User: A loop tryptophan, followed directly by a lysine and an arginine, marks this site on a DUF7205 domain-containing protein. How does the starting antibody Fv meet it?

Target: MNDYRGTPLKEGDKVAIYWGYNSLETAIIHNIQGKVAKVRVQIKHHPRGAEPYIEEVLSKWKRGDCMVKLPD

Starting Fv: VH: QVQLVQSGAEVKKPGSSVKVSCKASGGTFSNYAIHWVRQAPGQGLEWMGGILPLYGITDYNQRFKGRVTITADESTSTAYMELSSLRSEDTAVYYCARTNYYDSDGDPFHYWGQGTLVTVSS VL: DIVMTQTPLSLSVTPGQPASISCRSSQSVQDSDGVDYLHWYLQKPGQSPQLLIYFEDSRASGVPDRFSGSGSGTDFTLKISRVEAEDVGVYYCMQNLQKPYTFGQGTKLEIK

Co-folded model of the target and the binder:
């Protein structure tokens, strides 16, 4: 499995991933199945009238062309 | 090596129940989904349902709703499929199959048991 | 339910010649991230099914590179570039985007 630039990816690699309109998130490759992977992302929530909190989210299957490998 | 070994063939009368076992070896049992797929003689494959043993979460094909119960016993690394109120059209080979990753909706069935023939006849 | 329709239902191929099997779904099996939840299995005579191709075009471990998958959304193809005697059996496509998971009716491949 390769990232957007053709760089090989493996489990545990740190990536920048397109997470939705106008945003990238930092994530860790959780597992790889052929050309797709699941990643773990730390999502910070800012609810009105409550304290901010962080949620770790396991993604659905994502293609490597929406990711770029980051330095360890 | 992942291996799925199923219980032996059974002959049943209409209206009875059957419980097929699927013993998994190689790897951590609770981490992987177990699915059940049947094949009537000369016919194609039909998904019956599955279980994620870690959470005890089950899903069933609505075609079998009320007649199929899928369970797992982590201490013996064994999954079970019980089909009740048997009819002659339930005569089939019943397969168990396993995914490769925990919590992976959409993961294919990487490993298959040898199949269990269930014959329902009056 | 998503209906999976395979064509042809059987084919007879001279060894060394190519084969092509089509699988069409009644609804898209592609998710919002562009991932196709379409898998291919081979059931050799007297055996259990075995995974051949997954996520549209990824070969399972031990599957020769003469097998290839292609397609997107609702139309998928399995190709065998050079059929060998060991390829005989029934080929099934499966979708698992949406429950219930459904299989095509199967394509029987024979050597002539």
């Amino acid at each position: 499995m390769n990232d957007y630039r053709g760089t090989p990816l493996k489990e545990g690699d740190k990536v920048a991933i397109y997470w939705g309109y106008n945003s990238l998130e930092t994530a860790i490759i959780h597992n790889i199945q052929g050309k797709v992977a699941k990643v773990r992302v730390q999502i910070k929530h800012h609810p009105r009238g409550a304290e901010p909190y962080i949620e770790e989210v396991l993604s659905k299957w994502k293609r490597g062309d929406c990711m770029v490998k980051l330095p360890d | 090596q992942v291996q799925l070994v199923q219980s032996g063939a059974e002959v049943k009368k209409p209206g009875s129940s059957v419980k097929v076992s699927c013993k998994a070896s190689g790897g951590t049992f609770s981490n992987y989904a177990i699915h059940w797929v049947r094949q009537a003689p000369g016919q194609g494959l039909e998904w019956m349902g599955g279980i994620l043993p870690l959470y005890g979460i089950t899903d069933y094909n609505q075609r079998f709703k009320g007649r199929v119960t899928i369970t797992a016993d982590e201490s013996t690394s064994t999954a079970y499929m019980e089909l009740s109120s048997l009819r002659s059209e339930d005569t089939a080979v019943y397969y168990c199959a396993r995914t490769n990753y925990y919590d992976s909706d959409g993961d294919p069935f990487h490993y298959w048991g040898q199949g269990t023939l269930v014959t329902v006849s009056s | 339910d998503i209906v999976m329709t395979q064509t042809p239902l059987s084919l007879s191929v001279t060894p060394g010649q190519p084969a092509s099997i089509s699988c069409r779904s009644s609804q898209s099996v592609q998710d919002s991230d562009g991932v196709d939840y379409l898998h291919w299995y081979l059931q050799k005579p007297g055996q259990s099914p075995q995974l051949l191709i997954y996520f549209e075009d990824s070969r399972a471990s031990g599957v020769p590179d003469r097998f290839s998958g292609s397609g997107s959304g609702t139309d998928f193809t399995l190709k065998i570039s050079r059929v060998e005697a060991e390829d005989v059996g029934v080929y099934y496509c499966m979708q698992n985007l949406q429950k219930p998971y459904t299989f095509g009716q199967g394509t029987k491949l024979e050597i002539k």

Model: That tryptophan, target W61, lies against light Y37 and F55 and has a backbone hydrogen bond with heavy D105. Light D33 forms a salt bridge with target K62, while light E56 and D57 pair with target K35. Heavy CDR-H3 reaches target strand residues N31 and Q33.

Every structure and binding verdict here comes from computation, not experiment. Numbering is sequential along each chain.

User: What comes of heavy Y101→S with light G34→E?

Model: The pair is a predicted gain and becomes the parent, the design that further substitutions build on. In CDR-H3, heavy Y101 rests on target N31, whereas the smaller serine lies against target W61. In CDR-L1, light G34 only grazes target R63, but glutamate packs against it and forms a salt bridge. Light D33 loses its backbone hydrogen bond to that arginine. The new charge pair plausibly helps, though either substitution could be responsible.

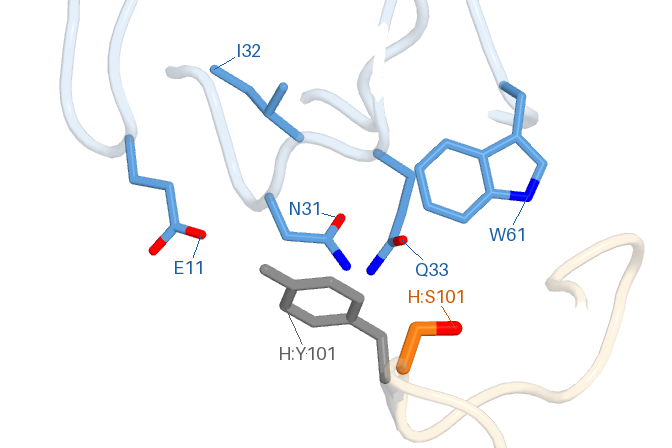
Heavy Y101→S, with the old side chain gray, the new one orange, and target residues including N31, Q33 and W61 blue. Here and below, any dashes link polar atoms that lie close in one sampled model; only those that persist from model to model count as bonds in the text.

User: And heavy Y102→A with light Y54→L?

Model: This is a better predicted binder, and both substitutions carry forward. Heavy 102 gives up packing against target L58 for a faint touch on target H30. At light 54, in the framework, leucine keeps the contact with target Q33 but loses tyrosine's packing and hydrogen bond at target G34. Lost contacts do not explain a gain; perhaps smaller side chains let the partners settle together.

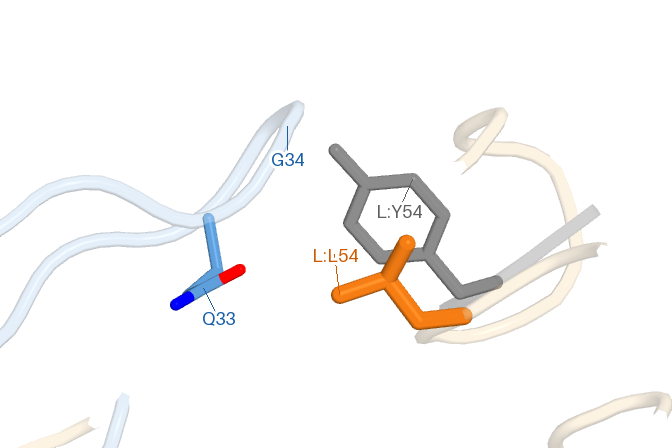
Light Y54→L beside target Q33 and G34.

User: What about heavy L54→S, in CDR-H2?

Model: It is predicted to improve binding and joins the parent. Neither side chain has a steady target contact, so the effect is presumably indirect. In CDR-H3, heavy S101 now packs against target N31, heavy S104 hydrogen-bonds to it, and heavy A102 gains a backbone hydrogen bond to target H30. Heavy D107 loses its packing against target W61.

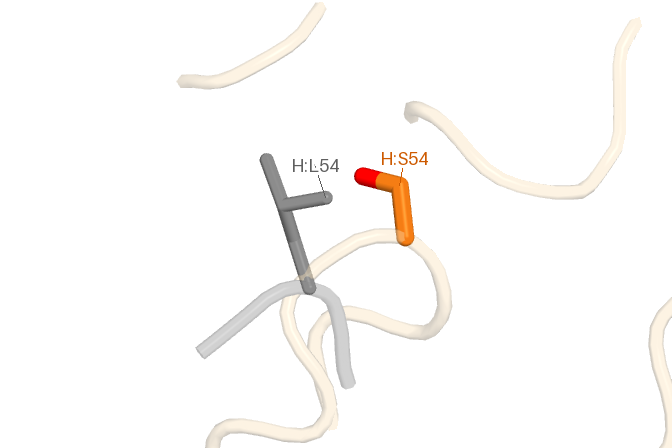
Heavy L54→S, with no target residue near enough to draw.

User: How does heavy D107→T fare?

Model: It scores below the parent and is dropped. The CDR-H3 aspartate rests on target Q33; threonine also reaches target W61, and heavy D103 meets target K38. However, heavy S101 loses its packing against target N31 and its hydrogen bond to target Q33, while heavy A102 loses its bond to target H30. These strand contacts may be worth more than the added packing.

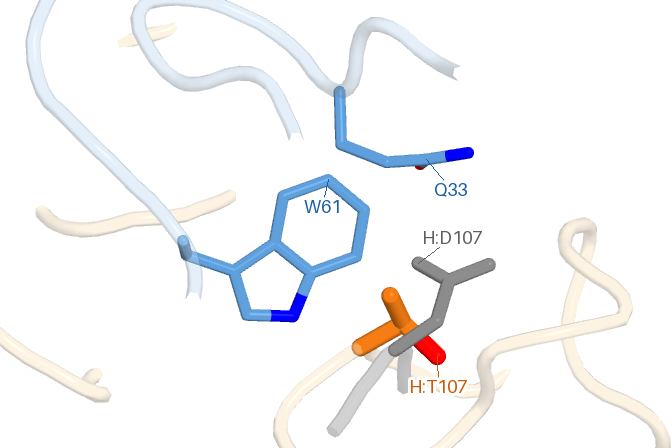
Heavy D107→T with target Q33 and W61.

User: What happens with light D33→L and light D57→L?

Model: A large predicted loss follows, so the parent stays. These aspartates form salt bridges with target K62 and K35, respectively, and the variant has no reliably modelled pose. Leucine is roughly similar in size but cannot pair with a lysine's charge. That is a likely cause, although this step cannot separate the two positions.

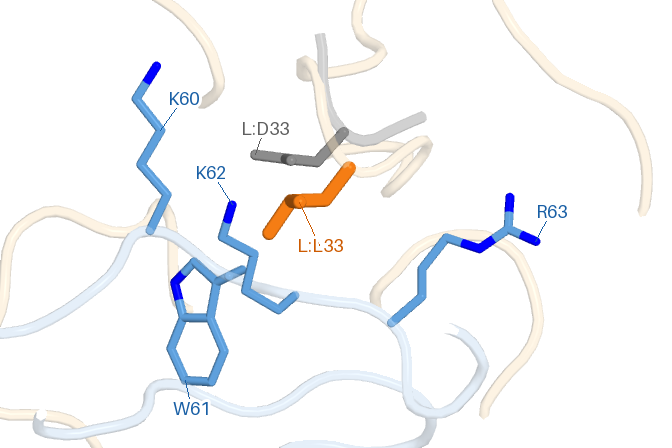
Light D33→L laid onto the parent's pose, near target K60, W61, K62 and R63.

User: And heavy G106→L with light V35→W?

Model: The result is a far poorer predicted binder and is set aside. In the parent, heavy G106 just brushes target W61, while light V35 nestles among target V36, W61 and R63. The variant cannot be placed with confidence. Tryptophan may overfill the valine's space, but replacing a flexible CDR-H3 glycine could also contribute.

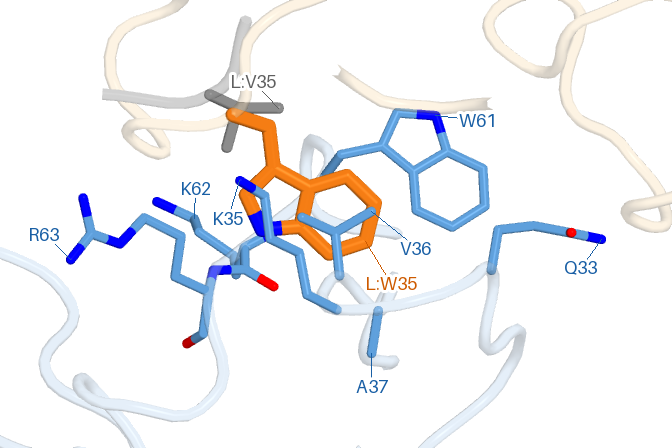
Light V35→W overlaid on the parent's pose, with target residues including V36, W61 and R63.

User: What do heavy D107→P and light D33→G do?

Model: They are predicted to impair binding severely, and neither is kept. Glycine at light 33 loses both packing and the salt bridge with target K62. Proline at heavy 107 leaves target Q33 and only skims target W61. Heavy D103 gains contact with target K38, but heavy S101 and A102 lose strand contacts. Both the missing charge and proline's constraint on the loop could matter.

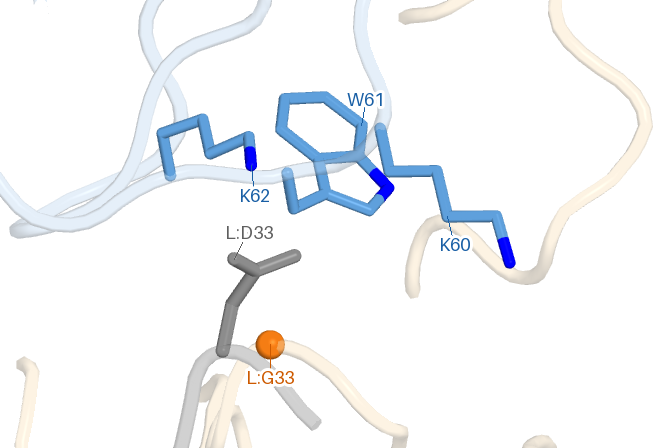
Light D33→G beside target K60, W61 and K62.

User: How about heavy D103→F with light V35→L?

Model: This step scores far below the parent, which stands. Beforehand, heavy D103 lightly touches target H30 and L58, and light V35 fits against target V36, W61 and R63; afterward there is no dependable pose. Both larger replacements for light V35 accompany large losses, suggesting a tight space, but neither comes alone. Exchanging a loop acid for a hydrophobic ring may carry its own cost.

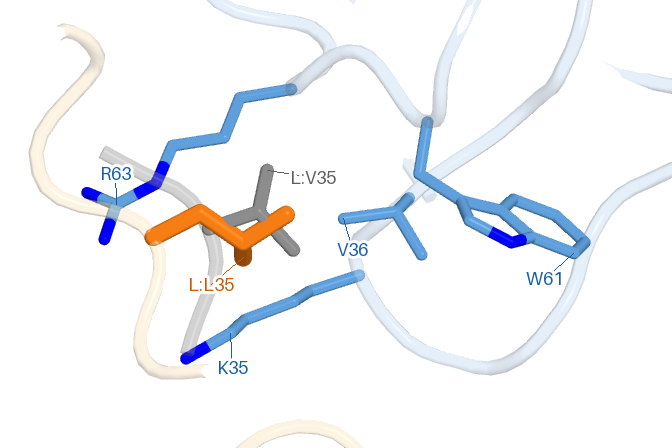
Light V35→L among target K35, V36, W61 and R63.

User: And heavy H110→I with light F55→Y?

Model: The pair brings a large predicted loss and is discarded. Heavy 110 has only a marginal contact with target Q33 either way. In CDR-L2, light F55 packs against target Q33, V36 and W61; tyrosine keeps the latter two and hydrogen-bonds to the tryptophan, as does heavy D107. Meanwhile heavy N100 and S101 lose their hydrogen bonds to target Q33, and the serine leaves target N31. The new bonds apparently do not compensate, though the responsible substitution is unclear.

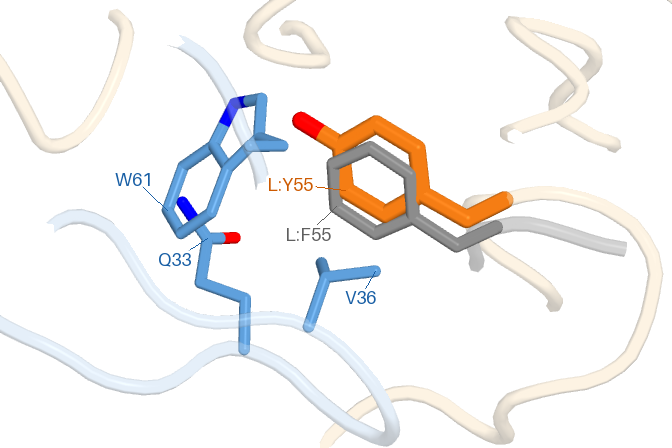
Light F55→Y with target Q33, V36 and W61.

User: What does light L54→W do?

Model: It makes a much poorer predicted binder, so leucine stays. Leucine sits against target Q33, whereas the tryptophan variant has no trustworthy pose. Together with the earlier gain when tyrosine gives way to leucine, this suggests limited room for a large ring.

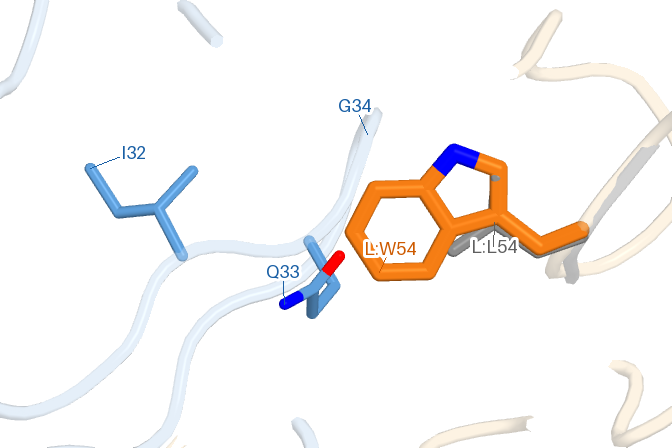
Light L54→W laid onto the parent's pose, beside target I32, Q33 and G34.

User: What about light Y37→L with light L54→Q?

Model: Predicted binding falls sharply, and the parent is unchanged. Glutamine at light 54 still meets target Q33, but leucine at light 37, in CDR-L1, loses tyrosine's contact with target W61. Heavy S101 and A102 also lose strand contacts. The missing aromatic packing is a plausible cause, although a more polar light 54 may share the blame.

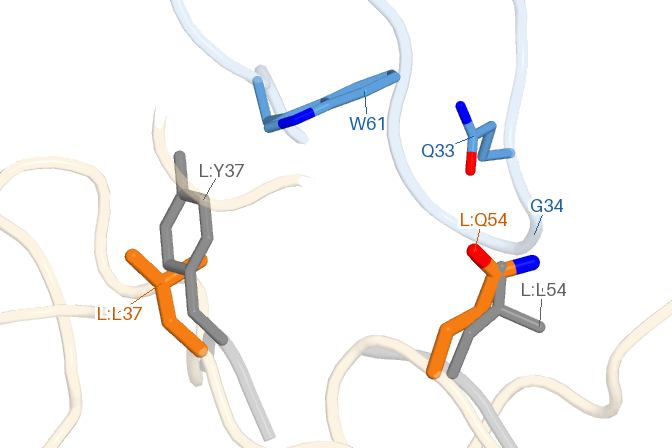
Light L54→Q and light Y37→L with target Q33, G34 and W61.

User: How does heavy D107→M compare?

Model: It is a predicted loss and is not retained. Like threonine, methionine keeps the contact with target Q33 and adds target W61. Heavy D103 gains contacts with target H30 and K38. Heavy S101 trades its packing against target N31 and W61, and its hydrogen bond to target Q33, for a hydrogen bond to target N31. Aspartate may support a more favorable loop arrangement.

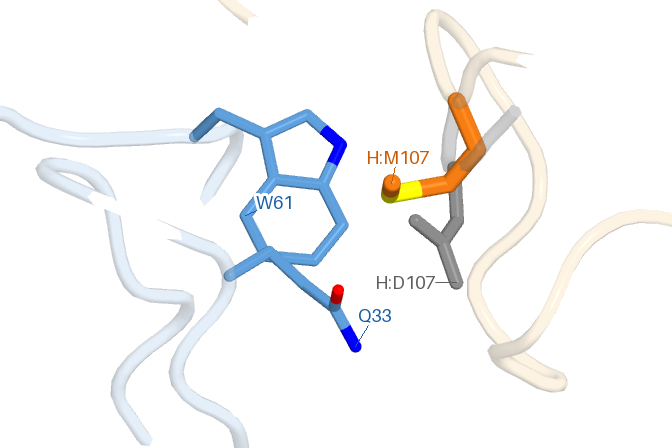
Heavy D107→M beside target Q33 and W61.

User: And light D57→W?

Model: This is predicted to impair binding greatly, so aspartate remains. Tryptophan still lies against target K35, but the CDR-L2 residue's salt bridge is gone, and heavy S101 and A102 again lose strand contacts. As a lone substitution, it suggests that packing cannot replace charge here, though the added bulk may also hurt.

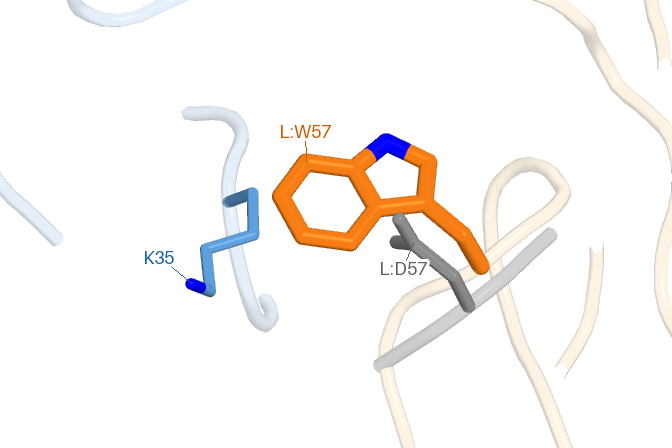
Light D57→W next to target K35.

User: What follows from light Y37→I?

Model: The variant scores far below the parent and is dropped. Tyrosine packs against target W61, while isoleucine finds no steady partner. Heavy N100 and S101 also lose their hydrogen bonds to target Q33. Neither leucine nor isoleucine preserves the tryptophan contact, so this position probably needs a ring's reach and flat face as well as hydrophobicity.

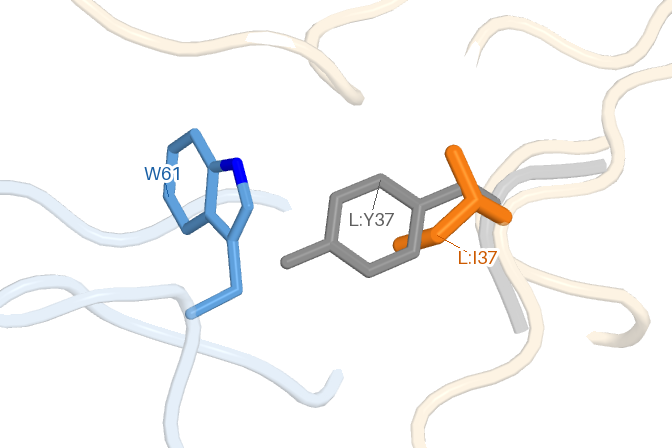
Light Y37→I next to target W61.

User: What about heavy A102→K with heavy G106→M?

Model: Together they give a better predicted binder, which becomes the parent. Lysine keeps alanine's backbone hydrogen bonds to target H30 and N31. Heavy 106 goes from brushing target W61 to making a backbone hydrogen bond with it, while heavy D105 shifts its backbone bond from target W61 to target K38. Heavy D103 gains a hydrogen bond to target H30 and a salt bridge with target R40. The benefit seems to come from a reseated loop, and neither substitution can be credited alone.

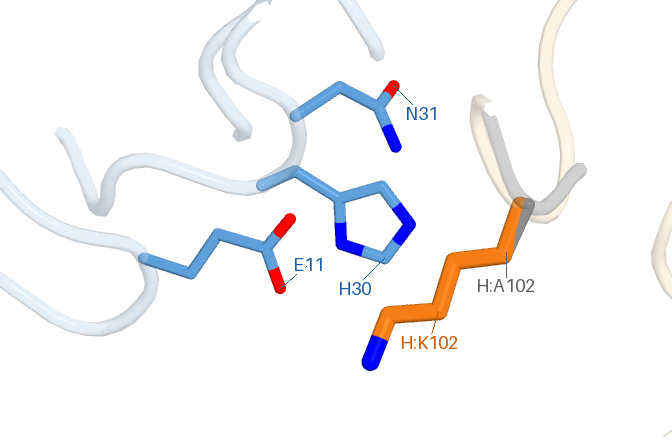
Heavy A102→K near target E11, H30 and N31.

User: And heavy D107→Y?

Model: It is a large predicted loss, and the parent stands. Aspartate now packs against both target Q33 and W61, while the tyrosine variant cannot be confidently positioned. The ring may crowd the loop. Every replacement here fares worse, proline as part of a pair, so aspartate's compact shape or charge probably matters, although it shows no salt bridge to the target.

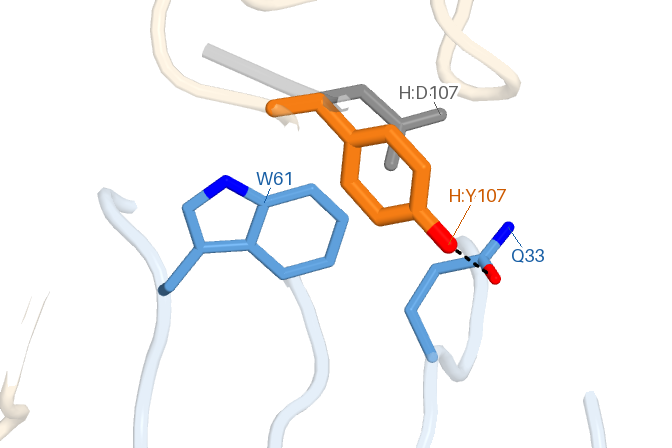
Heavy D107→Y with target Q33 and W61.

User: Which design comes out best overall?

Model: It carries heavy L54→S, Y101→S, Y102→K (by way of alanine) and G106→M, plus light G34→E and Y54→L. It is a far better predicted binder than the start, with a confidently modelled interface.

Final Fv: VH: QVQLVQSGAEVKKPGSSVKVSCKASGGTFSNYAIHWVRQAPGQGLEWMGGILPSYGITDYNQRFKGRVTITADESTSTAYMELSSLRSEDTAVYYCARTNSKDSDMDPFHYWGQGTLVTVSS VL: DIVMTQTPLSLSVTPGQPASISCRSSQSVQDSDEVDYLHWYLQKPGQSPQLLILFEDSRASGVPDRFSGSGSGTDFTLKISRVEAEDVGVYYCMQNLQKPYTFGQGTKLEIK

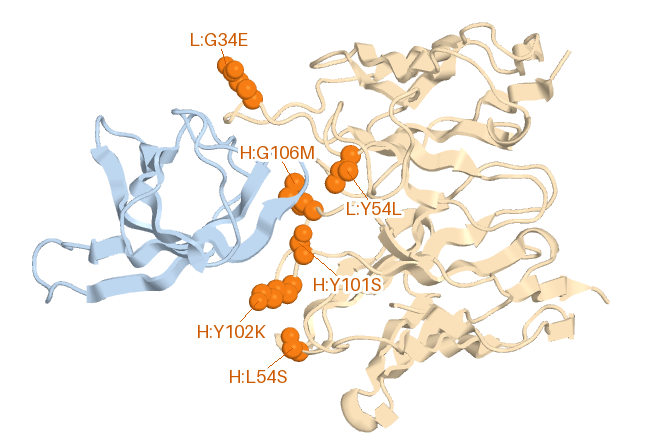
The final complex, with the target pale blue, the binder pale orange and side chains that differ from the start as orange spheres.

User: What does this target want from a binder?

Model: The predictions favor acids facing its basic residues: light D33 at target K62, light E34 at target R63, light E56 and D57 at target K35, heavy D103 at target R40, and heavy D105 at target K38. Around target W61 they favor aromatic light Y37 and, on evidence from paired substitutions, light F55 and compact light V35.

Along target H30, N31 and Q33, they favor a hydrogen-bonded CDR-H3, with a small polar residue at heavy 101, backbone bonds from heavy 100 and 102, and aspartate at heavy 107. Medium-sized leucine suits light 54. They argue against removing the light-chain acids, making light 37 aliphatic, adding bulk at light 35, light 54 or heavy 107, and gaining local contacts at the expense of the heavy loop's hold on the strand.